Side-chain swaps in an antibody Fv against ribosomal protein uS15

The target is small ribosomal subunit protein uS15 from Roseiflexus castenholzii.

Target sequence (residues cited without a prefix): MALEKDEKTAIITDYQIHSSDTGSPQVQVALLTERINGLIEHLKVHPHDHHSRRGLLKLVGRRRRLLAYLASKDKDAYRKLIDSLGLRR

Starting Fv (heavy chain HC and light chain LC, each numbered sequentially): VH: EVQLVQSGAEVKKPGASVKVSCKASGYYLMLYSMHWVRQAPGQGLEWIGYIYALYDKTTYRRKFQGRVTMTADTSTSTVYMELSSLRSEDTAVYYCARESDPDVPSALEYWGQGTLVTVSS VL: DVQVTQSPSSLSASVGDRVTITCRSSQSLLNSNGFNYLSWYLHKPGKAPQLLIYEADERASGVPDRFSGSGSGTDFTLTISSLQPEDFATYYCQQYYSTPWTFGQGTKVEIK

Computed backbone of the complex, before any changes:
């Protein structure tokens, strides 16, 4: 399930901090997390949709790489992001 | 919230197999690695291996290679661990445990209640 | 394989005592990202293990602040600043730097 334009803009706005931040690891992870959550809800109802499962694999892989990058640069930023997205719970 | 509920105690004879289930709730099973850890009587904790269902990835400690199989059924949100060719030294409490983070290596934050497997003649 | 070894294997202590347990790894657990991949667990008979400390020095959710972890690389310490009656248990360190993941042999903390 792809994000609507209005949803994408809201996520970018919510995760920007003090500047025009449209490409930071934090913003990209937040956008990926919303798309991943949408695919999960879709797959709960349509468990045999293999195209969506393949899409989920790609999005999780991209988020993993960005999270690893952020953790390598800034441990505290990584911890704050993971917390704000609820990924440890 | 996050809960891991395991199947009940098992008594097996040497040479048999056992399949322990771990039903997960409060999260989507595919996104987090699930580990299995055991404790034999009077012994410490011993890691067996893990499954990461999204990628169909399993890794087992060498001593269990060829005897252990981990599988996941995402429709029932359940992970299984099957141990074959049982011996008396496989008598232990078996735990499933989930990593805290979904995408990076992380500590085992959520644990099942444990399943006692007894292997006796 | 990475081995972790605890010291002591057991100890006797009274309520209110300061307790320290050490964990030594056969190789560094410090990743280039600055994380030490070392955790501490509390385990009581008949109960599941409970995560106390992750990344060597971070308290898990709901863990009282009398528990603290320290150390880096190969040498790590769990400290209980003032032992409480519910703290009599076996404690394990565990490395998650590389597979196979390995636990220390355990430290049994007993009353008196």

All structures are computer-generated, and the binding effects are predicted from them rather than measured.

1. The first mutant is HC Y28L + HC D103G + LC F35Q. In the parent, initially the starting Fv, HC Tyr28 contacts Ile40, HC Asp103 pairs with Arg63 and lies against Arg64 and Leu67, and LC Phe35 rests on Ala71 and Lys75. The predicted outcome for binding is a large decline. The mutant cannot be placed reliably on the target, and no single swap can be blamed.

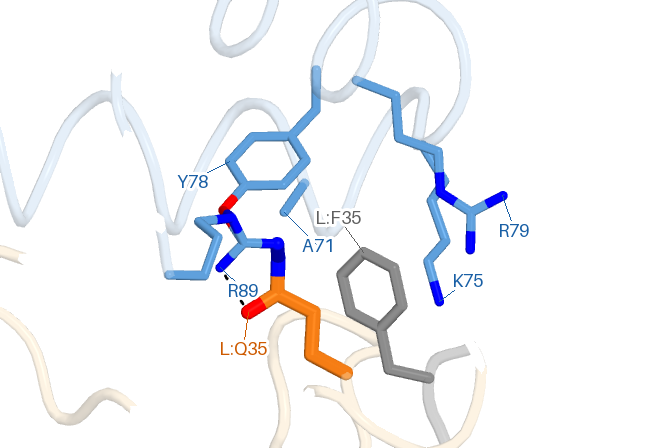
LC F35Q near Ala71, Lys75 and Tyr78, with the old side chain gray, the new one orange and target residues blue. These views use one predicted model apiece and draw its polar contacts as dashes; only those that persist from model to model count as bonds in the text.

2. HC D103Y replaces the aspartate that pairs with Arg63. Judged against the parent, the modelled hold is looser. The new contacts are uncertain, but a bulky ring may fit poorly beside Arg64 and Leu67.

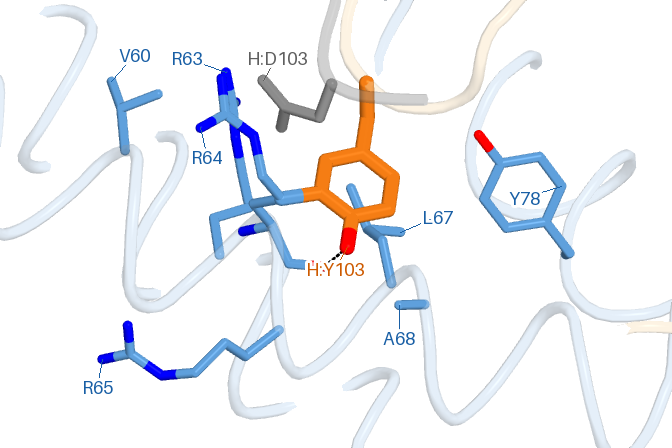
HC D103Y with Arg63, Arg64 and Leu67.

3. HC M30W changes a methionine lying against Arg53. The computed result is a large loss of binding relative to the parent. No dependable binding geometry emerges; possibly the rigid indole cannot fit where flexible methionine does.

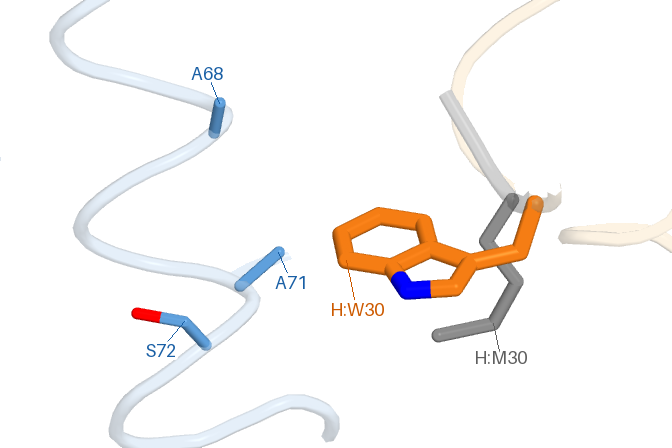
HC M30W near Ala68, Ala71 and Ser72, with the parent overlaid on the new pose.

4. HC D56G + HC D101N + LC E58R replaces three acids. HC Asp56 grazes Arg53, HC Asp101 hydrogen-bonds to Tyr78 and pairs with Arg88, and LC Glu58 pairs with Arg79. The prediction is little effect on binding. HC Gly56 has no lasting contact and HC Asn101 only faint ones. LC Arg58 sits near the like-charged Arg79 but forms a salt bridge with Asp83, which may offset the losses. The parent is retained.

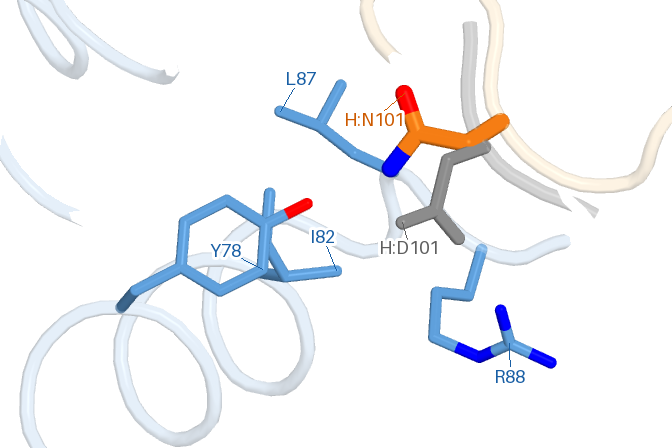
HC D101N with Tyr78, Ile82, Leu87 and Arg88.

5. HC Y28V + HC D103E shrinks the residue on Ile40 and lengthens the acid paired with Arg63. This mutant is expected to bind far worse. Its placement is uncertain, leaving the cause open, although preserving the charge evidently does not suffice.

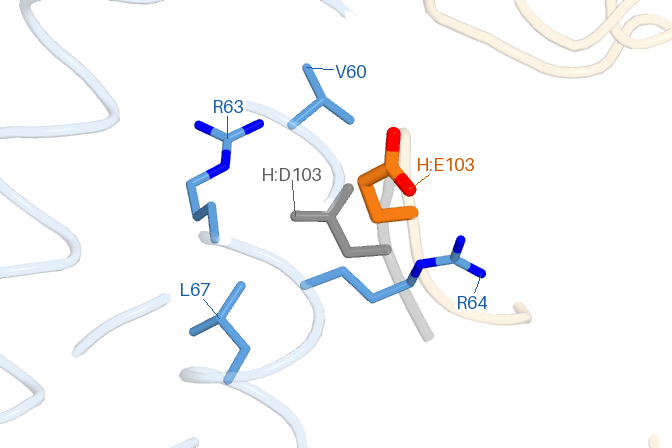
HC D103E with Val60, Arg63, Arg64 and Leu67.

6. HC Y55F + HC S100F + LC N31S spans three loops. HC Tyr55 contacts Leu57 and hydrogen-bonds to Arg64 and the Gly61 backbone, HC Ser100 brushes Leu87 and Arg88, and LC Asn31 has no persistent partner. The predicted outcome is an improvement, and this mutant becomes the parent. HC Phe55 lies against Leu57, Val60 and Arg64, while HC Phe100 rests on Arg88 and makes a main-chain hydrogen bond with Arg89. LC Ser31 stays clear of the target. Added nonpolar contact plausibly helps, though no swap is isolated.

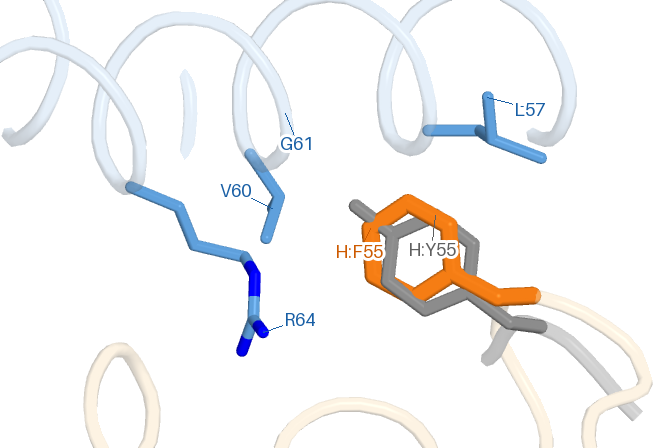
HC Y55F with Leu57, Val60, Gly61 and Arg64.

7. HC F100D + LC F35Y + LC Y54E alters three aromatics. HC Phe100 and framework residue LC Tyr54 both contact Arg88, while LC Phe35 meets Ala71, Lys75 and Tyr78. Against the parent, the modelled hold is much looser. No reliable complex results, so it is only a conjecture that Arg88 favors neighboring rings over extra acids.

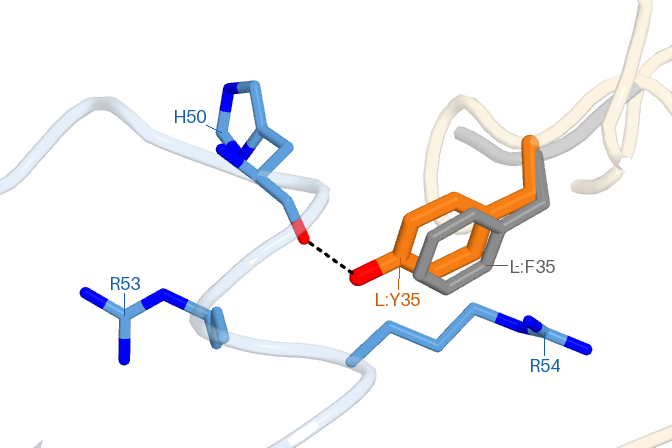
LC F35Y near His50, Arg53 and Arg54, with the parent overlaid on the new pose.

8. HC E99W + LC F35E changes a glutamate with no regular target contact and the ring on Ala71, Lys75 and Tyr78. The computed result is a large loss of binding. The binding mode is unresolved. Tryptophan could distort CDR-H3, or glutamate could be a poor substitute for the ring's nonpolar surface.

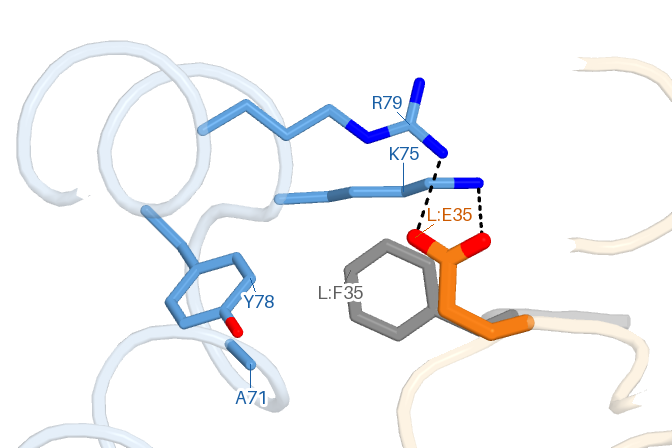
LC F35E with Ala71, Lys75, Tyr78 and Arg79.

9. HC F55Y + HC F100A restores the hydroxyl on the ring facing Leu57, Val60 and Arg64, and removes the ring on Arg88. The prediction is reduced binding. HC Tyr55 retains only Leu57, and HC Ala100 scarcely reaches Leu87 and Arg88. Thinner packing at either site may be responsible.

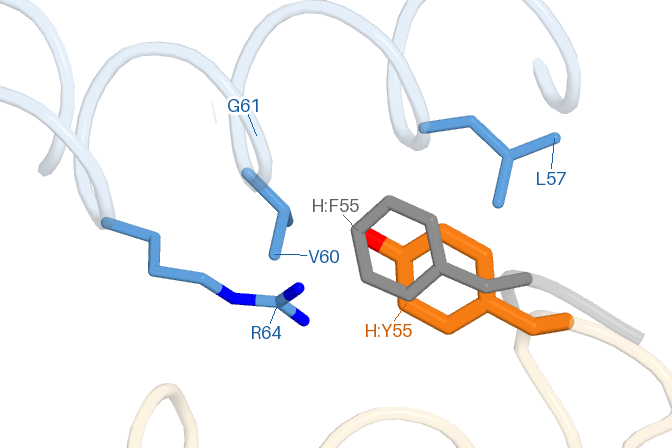
HC F55Y with Leu57, Val60, Gly61 and Arg64.

10. HC F55Y + HC F100S + HC V104T reverts the same two phenylalanines and changes a valine that skims Arg64 and Tyr78. This mutant is expected to bind about as well as the parent, which is kept. HC Tyr55 hydrogen-bonds to Arg64, HC Ser100 to Arg88 and HC Thr104 to Tyr78, suggesting that polar contacts can compensate for lost packing.

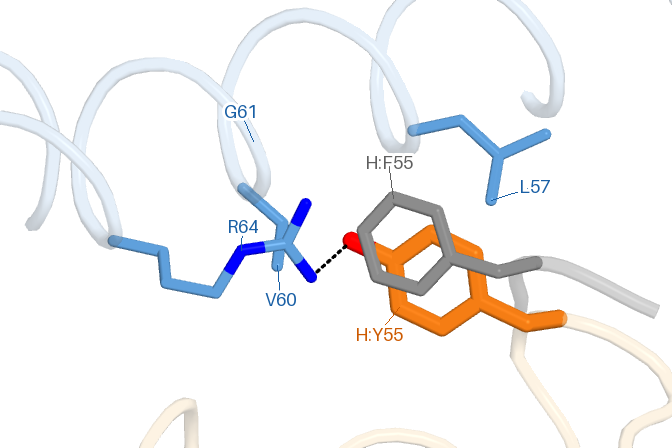
HC F55Y beside Leu57, Val60, Gly61 and Arg64.

11. HC D103G removes the CDR-H3 side chain that forms a salt bridge with Arg63 and lies against Arg64 and Leu67. The predicted outcome is a large improvement, and the swap is carried forward. HC Gly103 only grazes Arg64, Leu67 and Ala68, but neighboring HC Pro102 gains contact with Ile82. Glycine may relieve crowding or let the loop settle, outweighing the salt bridge. That fits the setbacks with larger residues in mutants 2 and 5, and casts suspicion on the accompanying swaps in mutant 1, although its parent differs.

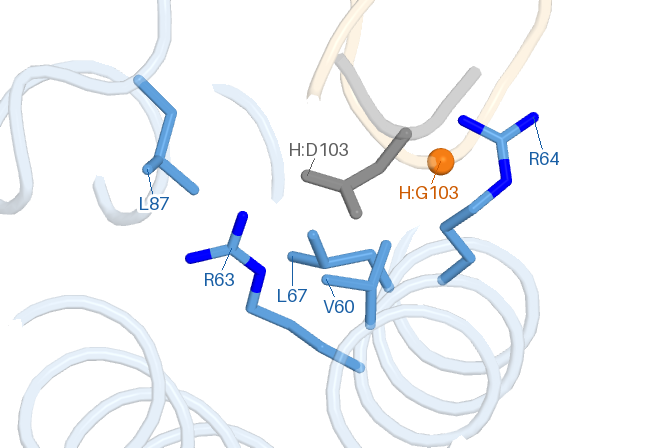
HC D103G with Arg63, Arg64, Leu67 and Leu87.

12. HC A53D + HC P102Q introduces two polar side chains. HC Ala53 hydrogen-bonds through its backbone to Arg53; HC Pro102 does likewise to Arg64 and contacts Leu67, Ile82 and Leu87. The modelled hold is firmer, and this mutant becomes the parent. Both backbone bonds persist. HC Asp53 adds a salt bridge to Arg53, and HC Gln102 hydrogen-bonds to Arg63 and, main chain to main chain, to Leu87. Either swap may help by giving an arginine a polar partner.

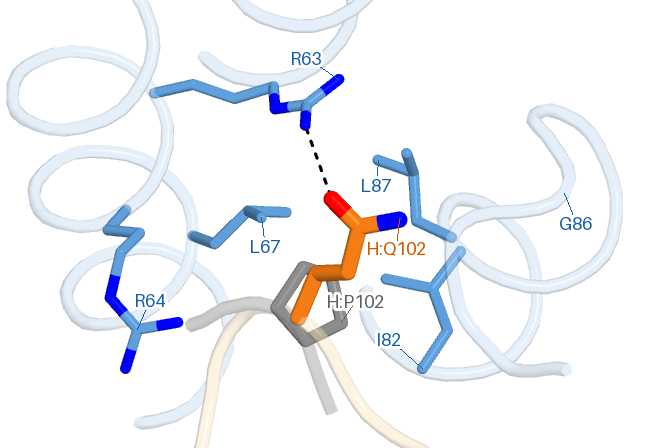
HC P102Q with Arg63, Arg64, Ile82 and Leu87.

13. HC Y28F + HC D53A + HC F100A changes the tyrosine on Ile40 and Lys44, the acid paired with Arg53 and the ring on Arg88. The computed result is a loss of binding relative to the parent. HC Phe28 keeps the tyrosine's contacts, whereas HC Ala53 loses the salt bridge and HC Ala100 hardly meets the target. The alanines are therefore the likelier causes.

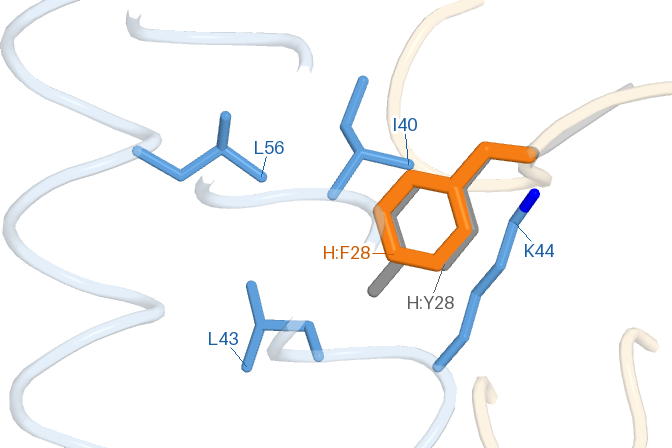
HC Y28F with Ile40, Leu43, Lys44 and Leu56.

14. HC F100D + HC Q102Y + LC E55D replaces the ring on Arg88, the glutamine bonded to Arg63, Arg64 and Leu87, and a glutamate paired with Arg79. The prediction is slightly reduced binding. HC Asp100 only brushes Arg88 despite its opposite charge. HC Tyr102 lies against Ile82, Leu87 and Arg88, and LC Asp55 pairs with Lys75 and Arg79, perhaps cushioning the loss.

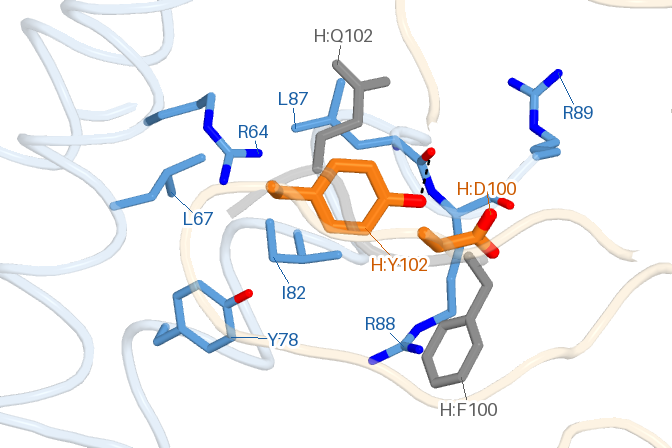
HC Q102Y + HC F100D with Ile82, Leu87, Arg88 and Arg89.

15. HC Y32S + LC E55S shortens a tyrosine lightly touching Gly86, Leu87 and Arg89, and the glutamate paired with Arg79. This mutant is expected to bind worse. Neither serine maintains contact with the target. The missing salt bridge is a plausible cause, though the tyrosine may also support nearby loops.

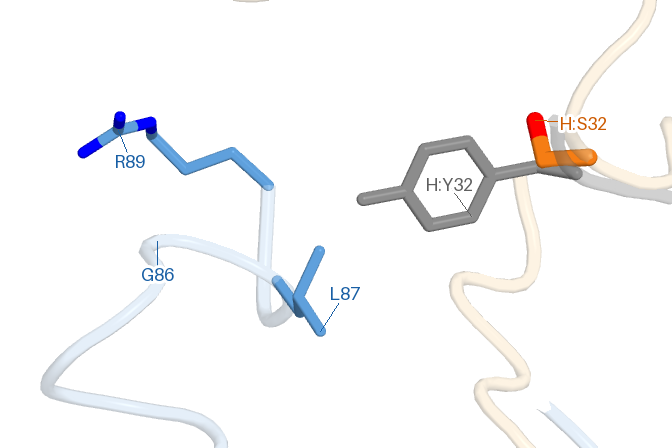
HC Y32S with Gly86, Leu87 and Arg89.

16. HC R98Q + HC F100L + HC V104Y falls entirely within CDR-H3. HC Arg98 hydrogen-bonds to the Arg89 backbone despite their like charges, HC Phe100 engages Arg88 and Arg89, and HC Val104 rests on Tyr78 with a backbone hydrogen bond. The predicted outcome is a large decline. HC Gln98 disengages, HC Leu100 keeps only Arg88, and HC Tyr104 contacts Ala68 and Ala71 instead of Tyr78. Lost anchoring at Arg89 and Tyr78 probably contributes.

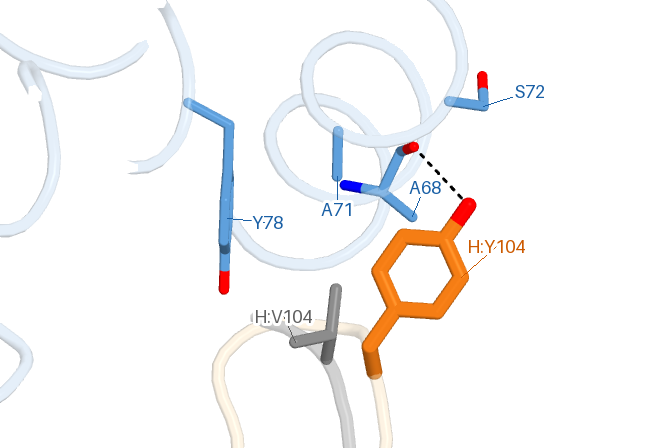
HC V104Y with Ala68, Ala71, Ser72 and Tyr78.

17. HC L54F + HC V104T changes the leucine on Leu56, Leu57 and Val60 and the valine on Tyr78. Against the parent, the modelled hold is much looser. HC Thr104 keeps the valine's contacts, but HC Phe54 loses Leu56, HC Phe55 loses Leu57, and HC Asp53 loses its backbone bond to Arg53. Since HC V104T also appears in the neutral mutant 10, the larger ring disturbing CDR-H2 is the likelier explanation.

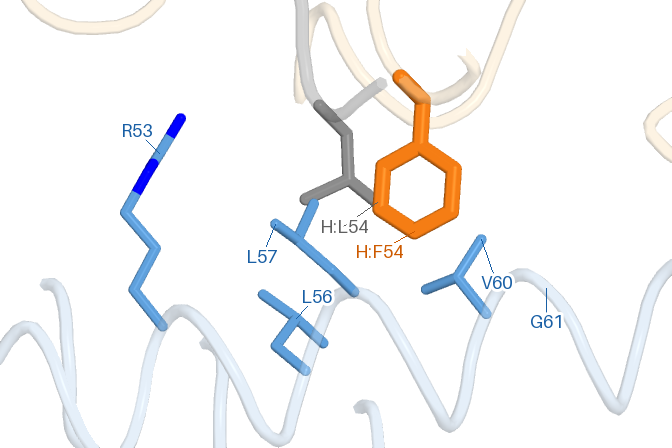
HC L54F with Arg53, Leu56, Leu57 and Val60.

The best design is mutant 12, which carries HC A53D + HC Y55F + HC S100F + HC P102Q + HC D103G + LC N31S. It is predicted to bind far better than the starting Fv, with a confidently modelled interface.

Final sequence: VH: EVQLVQSGAEVKKPGASVKVSCKASGYYLMLYSMHWVRQAPGQGLEWIGYIYDLFDKTTYRRKFQGRVTMTADTSTSTVYMELSSLRSEDTAVYYCAREFDQGVPSALEYWGQGTLVTVSS VL: DVQVTQSPSSLSASVGDRVTITCRSSQSLLSSNGFNYLSWYLHKPGKAPQLLIYEADERASGVPDRFSGSGSGTDFTLTISSLQPEDFATYYCQQYYSTPWTFGQGTKVEIK

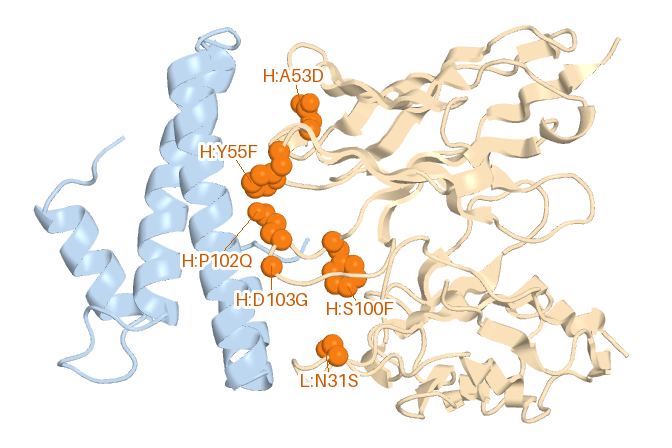
The final complex, with the target pale blue, the binder pale orange and side chains that differ from the start as orange spheres.

The predictions favor a binder that covers the target's nonpolar helical surface and gives its arginines well-placed partners. HC Leu54 and HC Phe55 cover the Leu56, Leu57 and Val60 patch, and a compact residue at HC 104 meets Tyr78. Aromatics suit HC 28 against Ile40, LC 35 against Ala71 and Lys75, and HC 100 and LC 54 against Arg88. Acids suit HC 53 opposite Arg53 and LC 55 opposite Arg79, while HC Arg98, HC Phe100 and HC Gln102 hydrogen-bond to the target's C-terminal backbone. Most of these preferences rest on combined swaps; glycine at HC 103 is the only predicted gain shown in isolation.

The predictions disfavor added bulk at HC 30, HC 103 and probably HC 54, and mutants with alanine or aspartate at HC 100. Even on this basic surface, they appear to favor good loop fit over keeping every salt bridge.